Engineer: The site on this target, an iron superoxide dismutase, poses a mixed chemical problem. Lysines, acids, aromatic rings and a glycine-containing loop crowd together, so a binder must answer opposite charges and greasy surface within a small area. The enzyme is well known for disposing of superoxide. The binder is a nanobody, and both chains are numbered sequentially.
Target sequence: MSFQLPQLPYAYNALEPHISKETLEFHHDKHHATYVNKLNGLVKGTEQEHKTLEELIKQKPTQAIYNNAAQAWNHAFYWKCMCGCGVKPSEQLIAKLTAAFGGLEEFKKKFTEKAVGHFGSGWCWLVEHDGKLEIIDTHDAVNPMTNGMKPLLTCDVWEHAYYIDTRNNRAAYLEHWWNVVNWKFVEEQL
Starting nanobody: QVQLQESGGGLVQAGGSLRLSCAASGSIFRIYDADWDRQAPGKQRELVATIVSNGEIVYADSVKGRFTISRDNAKNTVYLQMNSLKPEDTAVYYCNADIRLRPDSGFLYWGQGTQVTVSS

This is the structural model for those sequences.
């Protein structure tokens, strides 16, 4: 059975004015789709064809399979981390972020600094590891589940995530991205 | 702007050889991962070969031992050497690649394809 490109959880223009329809069309229909198609080509006719994305990430059968499985998973997760819905974090989530980072705004500041400061292409994550919330960055396709961490929120900092909208200005992309974070989804991952 | 252009396709007798090139135009930092796919009439596009940024290479079973993928970042080109060609290798061959203009650049690029026809 082949891996599937999931539908976006919202319309292509649902994240405007923060992330353009054009960005979602290329990011989802071209970049995400290509990772899925490459993964399908790599696993066809092998034992790996019957595994989940998470199994492939944790087992890393080859680097080629890992990169494409991780990017397929990372992008699927990234879409769910966003919505055009205007939700706010609950008091319970704010309490957890306050205990770990000093407050919601301090969390956003630390996350933004990690995301903007990541050298090269990669991802910035809020994770849970051994009962503690942490902010980490990962290079290229790397996914934190490989190291036993539980993803709660991710932001894609590859240029394909933002170049159409903000060009080289990753900081401006992060400013916009905070307006479309799906805090309900983040809470559901706790 | 960066474009990928395939070349080297054509008509060849069974048992012959072709070398496909996939050249990236423009100023680039590096070609990372790259693939060759193919699509025969009435068939699904299929992976032929992939080369990962770390040098790992994967081939489809149908081409192992006959085809060789390589990457030359000095020339911004990915190659597919196709030896011992068979009529069933007839297809349009496509390249795609992760091309970095800068280290944080992360765009995939797709070529338009080149026809390979292998006659009996």
């Amino acid at each position: 059975m082949s891996f599937q490109l999931p539908q976006l959880p919202y319309a292509y223009n649902a994240l405007e004015p923060h992330i353009s329809k054009e960005t979602l069309e290329f990011h989802h229909d071209k970049h995400h789709a290509t990772y899925v198609n490459k993964l399908n080509g790599l696993v066809k006719g092998t034992e790996q064809e019957h595994k989940t994305l998470e199994e492939l990430i944790k087992q890393k059968p080859t680097q080629a399979i890992y990169n494409n499985a991780a990017q397929a998973w990372n992008h699927a997760f990234y879409w769910k981390c966003m919505c055009g819905c205007g939700v706010k974090p609950s008091e319970q989530l704010i309490a957890k972020l306050t205990a770990a980072f000093g407050g919601l705004e301090e969390f956003k500041k630390k996350f933004t600094e990690k995301a903007v400061g990541h050298f090269g292409s990669g991802w910035c994550w809020l994770v849970e590891h051994d009962g503690k919330l942490e902010i980490i960055d990962t290079h290229d396709a790397v996914n934190p589940m490989t190291n036993g961490m539980k993803p709660l929120l991710t932001c894609d900092v590859w240029e394909h995530a933002y170049y159409i909208d903000t060009r080289n200005n990753r900081a401006a992309y992060l400013e916009h991205w905070w307006n479309v974070v799906n805090w309900k989804f983040v809470e559901e991952q706790l | 702007q960066v474009q990928l252009q395939e070349s080297g396709g054509g008509l060849v007798q069974a048992g012959g050889s072709l070398r496909l090139s996939c050249a990236a135009s423009g100023s680039i930092f590096r070609i990372y991962d790259a693939d060759w796919d193919r699509q025969a009439p009435g068939k699904q596009r299929e992976l032929v070969a992939t080369i990962v940024s770390n040098g790992e290479i994967v081939y489809a079973d149908s081409v192992k031992g006959r085809f060789t993928i390589s990457r030359d970042n000095a020339k911004n080109t990915v190659y597919l050497q196709m030896n011992s060609l068979k009529p069933e290798d007839t297809a349009v061959y496509y390249c795609n690649a992760d091309i970095r203009l800068r280290p944080d650049s992360g765009f995939l690029y797709w070529g338009q394809g080149t026809q390979v026809t292998v006659s009996s």
What holds the starting complex together?

Analyst: Structures and outcomes alike are computed, not measured: each effect comes from comparing a structure prediction model's scores for the interfaces. In the modelled start, binder D35 in CDR1 forms a salt bridge with target K38. In CDR2, V52 and V58 pack on A64 and L42, while E56 hydrogen-bonds to the backbone of Q63. CDR3 brings R100 to D140, R102 to E159, and L108 to H31, T34 and Y35. The framework adds L47 against G41 and L42, and W110 on K30 and T34.

Engineer: Trial 1 pairs two CDR3 substitutions, N96→S and D104→V. N96 hydrogen-bonds to target K38. D104 packs on G120, and its backbone bonds to S121, but its charge sits near the like charge of E159. Should I expect the pair to boost binding?

Analyst: No, expect a steep decline; the start remains the incumbent. S96 has no steady contact with the target. V104 keeps its G120 and S121 contacts and adds F119, while S105 gains a hydrogen bond to E159. The visible loss is at K38, probably because serine is shorter than asparagine.

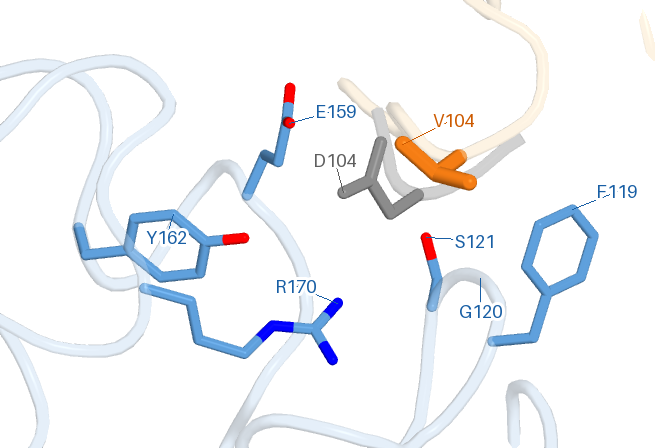
Close-up of D104→V, with the old side chain gray, the new one orange and target residues including F119, G120, S121 and E159 blue. Only one of the repeated predictions is pictured each time, with dashes for its possible hydrogen bonds; only those that persist from model to model count as bonds in the text.

Engineer: Trial 2 combines E56→D in CDR2 with G106→K in CDR3. E56 packs on Q63 and bonds to its backbone; G106 only grazes S121, W158, E159 and H160. Could you give me your verdict: a help, a hindrance, or neither for binding the target?

Analyst: A serious hindrance, by prediction, so the incumbent stands. The model finds no pose it trusts, and contacts can't explain the drop. One plausible factor is bulk, since lysine puts a long side chain where glycine has none.

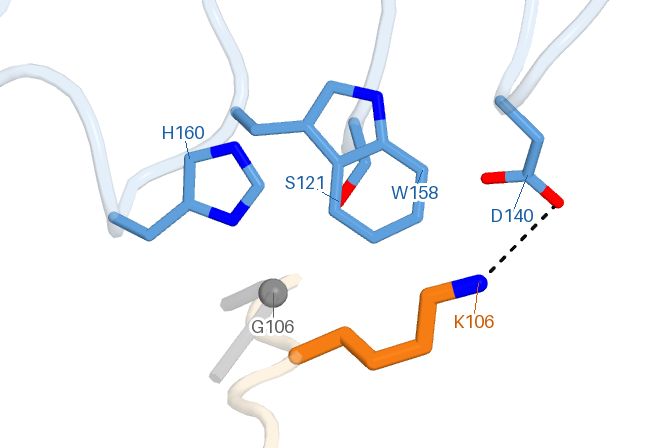
Close-up of G106→K, with target residues S121, D140, W158 and H160.

Engineer: Trial 3 is N54→S in CDR2 with D104→N in CDR3. N54 lightly touches Q63, and D104 has the G120, S121 and E159 surroundings already described. How does this variant compare with the incumbent in its affinity for the target?

Analyst: It is predicted to fall short, plainly but not drastically, and is not kept. S54 touches Q63 as lightly as before. N104 removes the like charge near E159 and still packs on G120, but the backbone bond to S121 is gone. That lost bond may outweigh the charge relief.

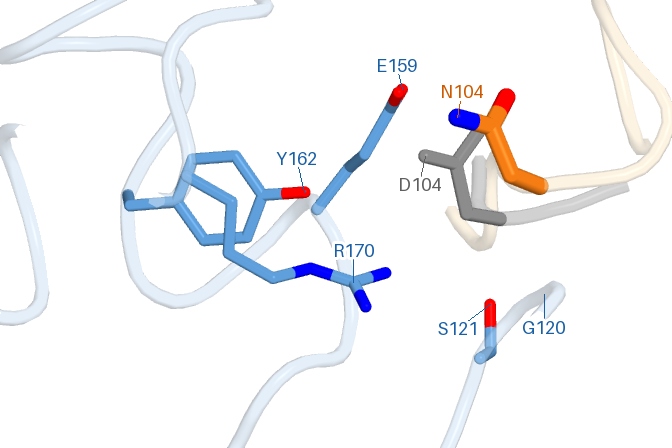
Close-up of D104→N, with target residues including G120, S121 and E159.

Engineer: Trial 4 changes CDR3 twice, N96→P and F107→Y. N96 bonds to K38, and F107 packs on E159, H160 and Y163. Should I expect a boost?

Analyst: No, expect a large decline, with the incumbent unchanged. No reliable pose emerges, so neither new contact can be read. Proline does lack a polar side chain to replace asparagine's bond to K38, which may contribute.

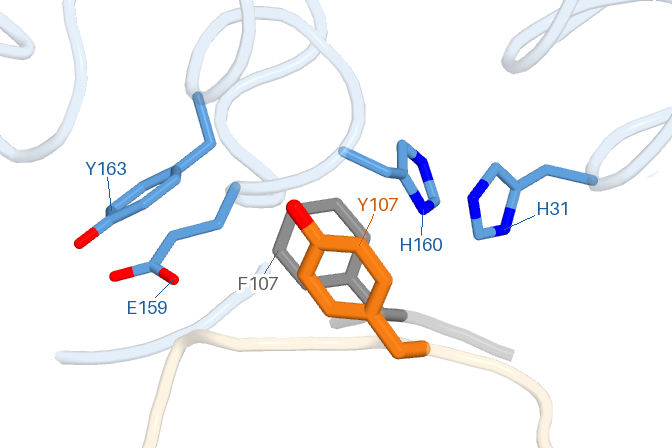
Close-up of F107→Y, with target residues H31, E159, H160 and Y163.

Engineer: Trial 5 joins Y32→M in CDR1 and L108→T in CDR3. Y32 brushes D140, whereas L108 packs on H31, T34 and Y35. Is this a help, a hindrance, or neither?

Analyst: A hindrance, and a large one in the predictions; the start is still the incumbent. M32 has no steady contact, and T108 merely brushes H31. R100 gains a hydrogen bond to S121 and S105 one to E159, yet these don't compensate. Threonine is smaller and more polar than leucine, which likely costs packing against Y35.

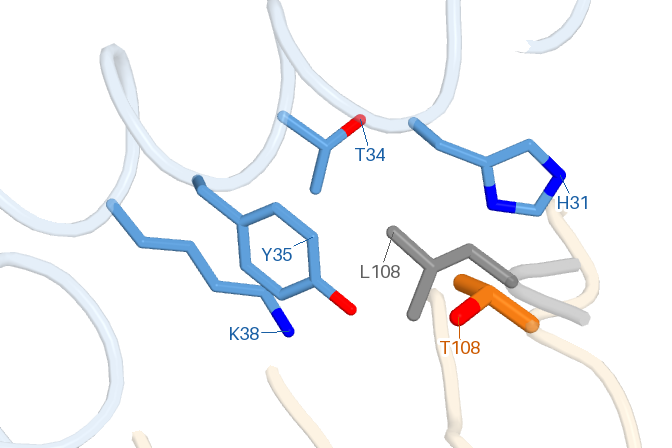
Close-up of L108→T, with target residues H31, T34, Y35 and K38.

Engineer: Trial 6 has S105→Y and F107→T, both in CDR3. S105 makes a backbone hydrogen bond to S121; F107 packs on E159, H160 and Y163. How does the variant compare with the incumbent in affinity?

Analyst: It is predicted to outperform it, so both substitutions carry forward in a new incumbent. Y105 packs on F119, G120 and E159, and its side chain bonds to the backbone of G120. T107 only skims H31 and H160. D104 now shares a backbone-to-backbone bond with S121 and also packs on and bonds to H139. Tyrosine's ring and hydroxyl together probably suit this loop, though the pair was not separated.

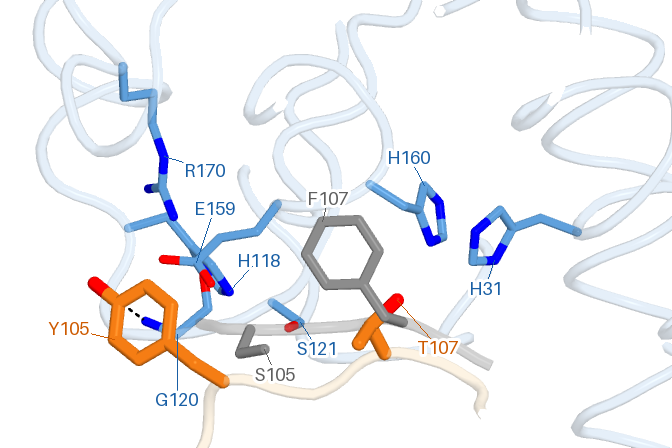
Close-up of S105→Y and F107→T, with target residues including H31, G120, S121, E159 and H160.

Engineer: From that incumbent, trial 7 makes two CDR2 substitutions, T50→R and N54→F. T50 barely reaches L42, and N54 barely reaches Q63. Should I expect them to boost binding?

Analyst: No, a steep decline is predicted, and the incumbent holds. There is no dependable pose, so the contacts give no explanation. Both replacements are much larger than the originals, and crowding is a possible cause.

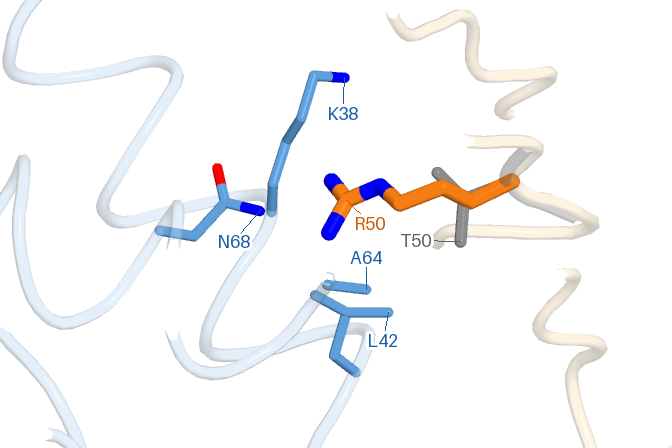
Close-up of T50→R, with the variant laid onto the earlier design's pose and target residues K38, L42, A64 and N68.

Engineer: Trial 8 tests Y105→G and L108→I in CDR3. Y105 packs on F119, G120 and E159 and bonds to the G120 backbone; L108 packs on H31, T34 and Y35. What is your verdict: help, hindrance, or neither?

Analyst: A hindrance, predicted to be large; neither substitution is kept. G105 only grazes G120, S121 and E159, and I108 keeps just Y35. D104 also loses both its packing and its bond to H139. Glycine has no side chain to supply tyrosine's packing or hydrogen bond, which probably accounts for part of the loss.

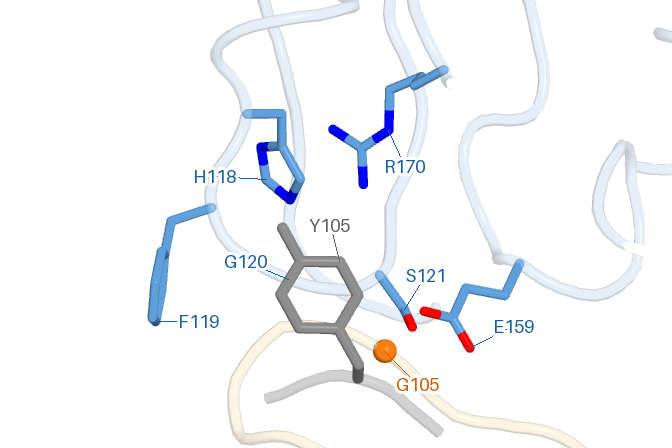
Close-up of Y105→G, with target residues including F119, G120, S121 and E159.

Engineer: Trial 9 swaps an amide and an acid in CDR3: N96→D and D104→N. N96 bonds to K38. D104 packs on F119 and H139, bonds to H139, and pairs backbone to backbone with S121. How does it compare with the incumbent?

Analyst: The model favors it, and both substitutions enter the new incumbent. D96 forms a salt bridge with K38. N104 loses the bond to H139 but keeps its packing and the backbone pairing, and its backbone makes a further bond to S121. A negative charge facing lysine is the likeliest gain, although the two changes arrive together.

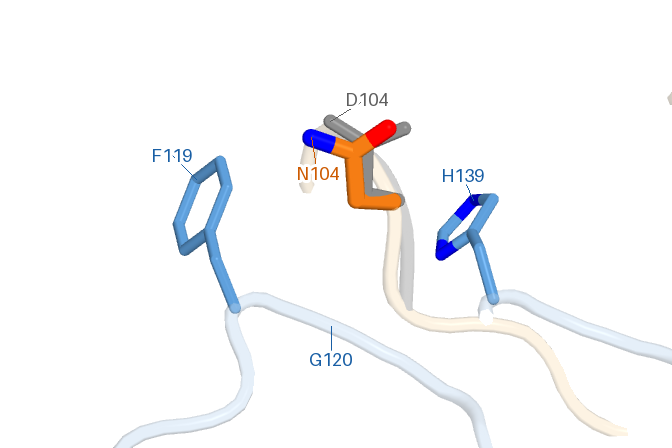
Close-up of D104→N, with target residues F119, G120 and H139.

Engineer: Trial 10 takes D33→Q in CDR1 with D96→S in CDR3. D33 lightly touches N67, and D96 holds the K38 salt bridge. Should I expect a boost?

Analyst: No, expect a decline of moderate size; the incumbent stays. Q33 touches N67 and N68 only lightly. S96 still hydrogen-bonds to K38, but without a charge. Nearby, E56 gains packing on A64 while V52 loses it. Trading a salt bridge for a neutral bond is the probable cost.

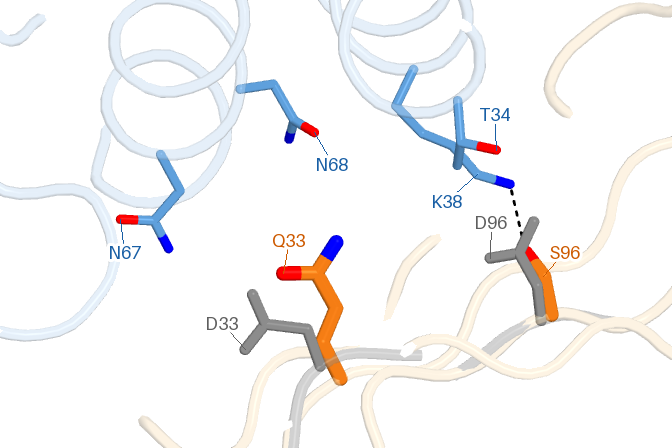
Close-up of D96→S and D33→Q, with target residues T34, K38, N67 and N68.

Engineer: Trial 11 is D33→Y in CDR1 with Y105→F in CDR3. D33 has only its faint N67 contact; Y105 packs on F119, G120 and E159 and bonds to the G120 backbone. Help, hindrance, or neither?

Analyst: A hindrance, a clear but not extreme one by prediction, so nothing changes in the incumbent. Y33 now packs on K38. F105 retains all of the old packing but loses the bond to G120, as phenylalanine has no hydroxyl. That missing bond is a reasonable suspect.

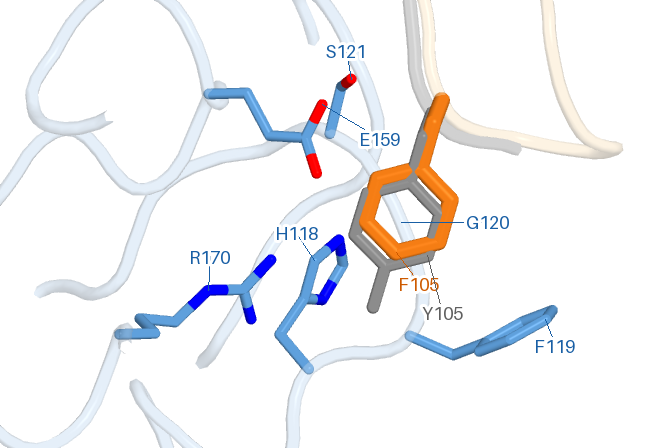
Close-up of Y105→F, with target residues including F119, G120, S121 and E159.

Engineer: Trial 12 alters two charged CDR3 positions, D96→Y and R100→S. D96 pairs with K38, and R100 forms a salt bridge with D140. How does the variant's affinity compare with the incumbent's?

Analyst: It is predicted to fall far short, and the incumbent remains. The model settles on no convincing pose. Neither new side chain carries a charge to replace the lost one, so both salt bridges are unavailable, which may explain the drop.

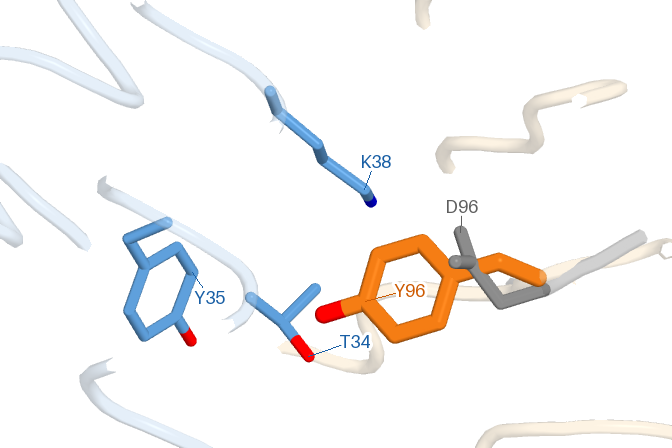
Close-up of D96→Y, with the variant laid onto the earlier design's pose and target residues T34, Y35 and K38.

Engineer: Trial 13 keeps D96 but makes R100→S and N104→Q in CDR3. R100 pairs with D140; N104 packs on F119 and H139 and makes two backbone bonds to S121. Should I expect better binding?

Analyst: No, a large decline is expected, leaving the incumbent in place. Again the pose is unreliable. Serine cannot form arginine's salt bridge with D140, a likely factor, but the part played by Q104 is unknown.

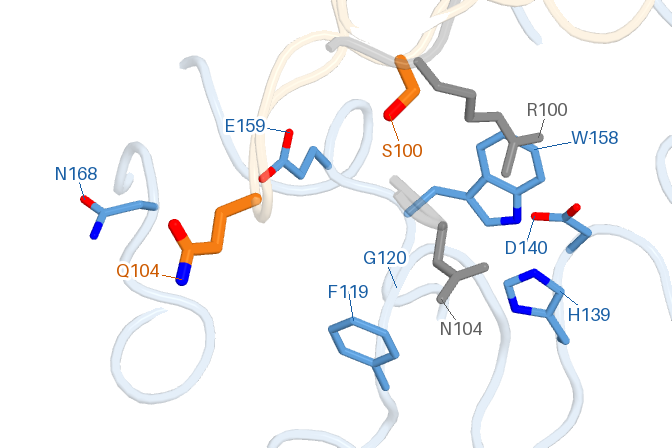
Close-up of N104→Q and R100→S, with the variant laid onto the earlier design's pose and target residues including F119, H139 and D140.

Engineer: Trial 14 brings D33→R in CDR1 and E56→D in CDR2. D33 grazes N67. E56 packs on Q63 and its side chain bonds to the backbone of Q63 and A64. Would you call this a help, a hindrance, or neither?

Analyst: A hindrance, with a large predicted loss; the incumbent survives. The binder adopts a different pose, in which R33 lies near the like charge of K60 and D56 has no steady contact. Repulsion between arginine and lysine may contribute, but the shift prevents a residue-by-residue account.

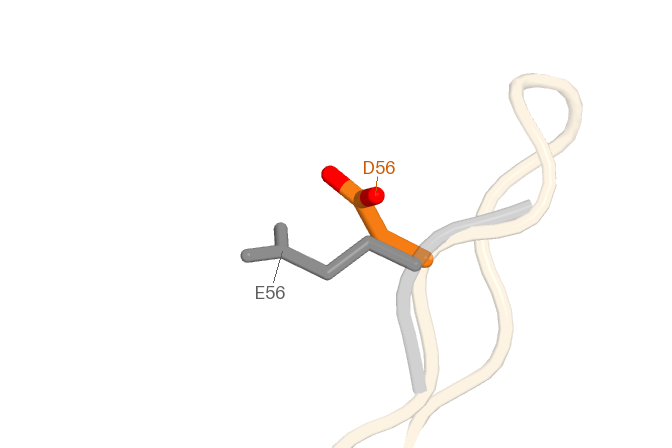
Close-up of E56→D, with the old binder laid onto the new pose and no target residue close enough to be drawn.

Engineer: Trial 15 puts N104→F and G106→K side by side in CDR3. N104 has its F119, H139 and S121 contacts, and G106 makes a backbone bond to S121. How does this compare with the incumbent?

Analyst: It falls far below the incumbent in the predictions and is dropped. No trustworthy pose appears, so the contacts are silent on the cause. Two much bulkier side chains beside the S121 loop could well be hard to fit.

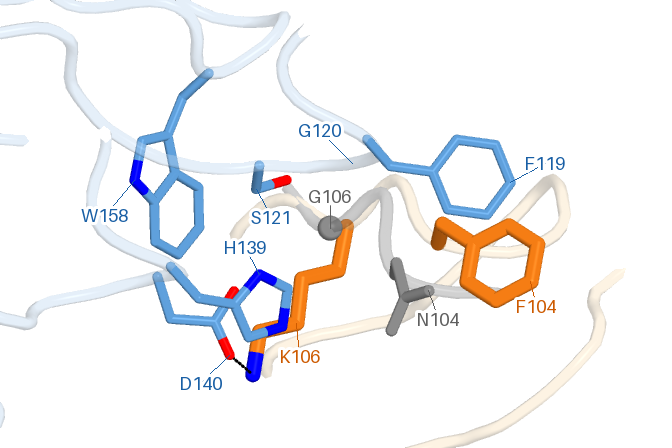
Close-up of N104→F and G106→K, with target residues including F119, G120, S121, H139 and D140.

Engineer: Trial 16 has R100→H and L108→F in CDR3. R100 pairs with D140, while L108 now packs on T34 and Y35. Should I expect a boost?

Analyst: No, the prediction is a steep decline, and the incumbent is retained. H100 makes no steady contact. F108 keeps T34 and Y35 and adds K38, but E56 loses its bond to the Q63 backbone. Histidine is shorter than arginine and less reliably charged, so the loss of the D140 salt bridge is a likely contributor.

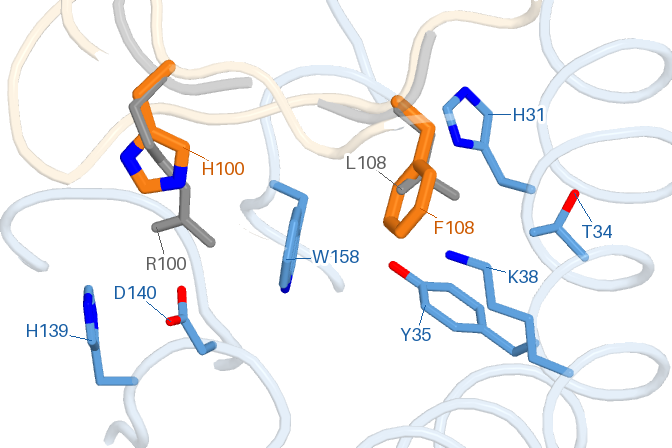
Close-up of L108→F and R100→H, with target residues including T34, Y35, K38 and D140.

Engineer: Trial 17 makes D96→N and R100→Y in CDR3. D96 pairs with K38, and R100 with D140. Your verdict: help, hindrance, or neither?

Analyst: A hindrance, again predicted to be large, so the incumbent is unchanged. N96 only skims T34 and K38, and Y100 only skims D140. Both new side chains are neutral, and losing two salt bridges together is the natural suspect.

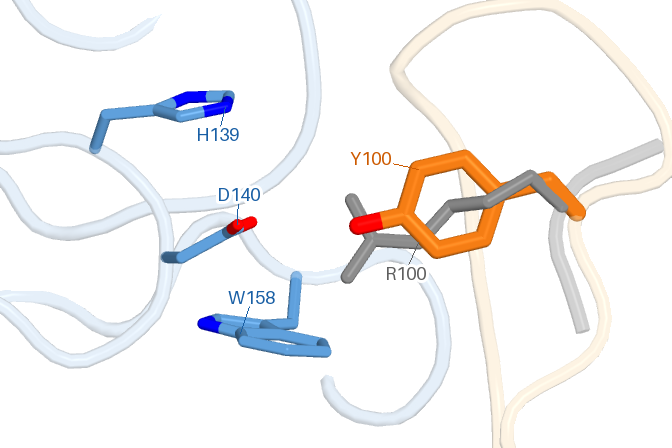
Close-up of R100→Y, with target residues H139, D140 and W158.

Engineer: Which design stands at the end, and what separates it from the start?

Analyst: The incumbent from trial 9 is the overall best, predicted to be far better than the start. It carries N96→D, D104→N, S105→Y and F107→T, all in CDR3.
Final nanobody: QVQLQESGGGLVQAGGSLRLSCAASGSIFRIYDADWDRQAPGKQRELVATIVSNGEIVYADSVKGRFTISRDNAKNTVYLQMNSLKPEDTAVYYCDADIRLRPNYGTLYWGQGTQVTVSS

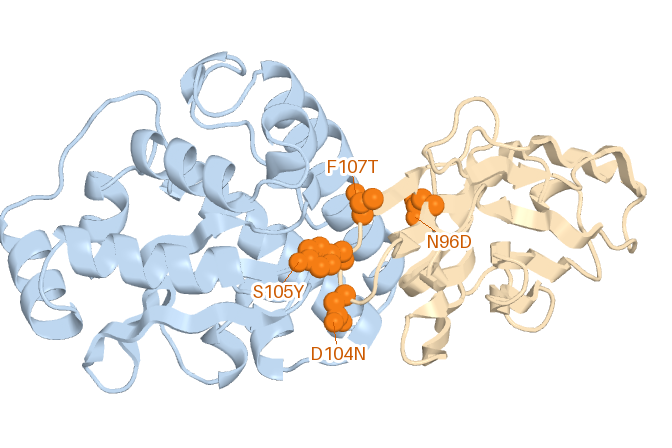
The whole final complex, with the target pale blue, the binder pale orange and the side chains that differ from the start as orange spheres.

Engineer: What does this target want from a binder?

Analyst: The predictions favor charges matched to their partners. Position 96 wants an acid facing K38, beside D35; serine, asparagine, proline and tyrosine all appear in losing variants. Position 100 wants arginine for D140, since serine, histidine and tyrosine each coincide with large losses.

Around the F119 to S121 loop, 105 favors tyrosine, which offers both a ring and a hydrogen bond. Phenylalanine keeps only the packing, and glycine keeps almost nothing. Position 104 suits asparagine in the final setting, although the same residue accompanied a loss in the original one; valine, glutamine and phenylalanine fared badly there. Glycine looks best left at 106, where lysine twice coincided with a lost pose.

Leucine at 108 suits the T34 and Y35 surface better than the threonine, isoleucine or phenylalanine variants did. Glutamate at 56 reaches the Q63 backbone, and both aspartate variants fared badly. Position 107 seems not to need a large aromatic, as threonine sits in the best design. At 33, no replacement helped.

One doubt covers all of this: every trial changed two positions at once, so no single substitution's effect is isolated. R102, paired with E159, and the packing residues L47, V52, V58 and W110 were never varied. Their contacts argue for keeping them, but their importance is untested even in the model.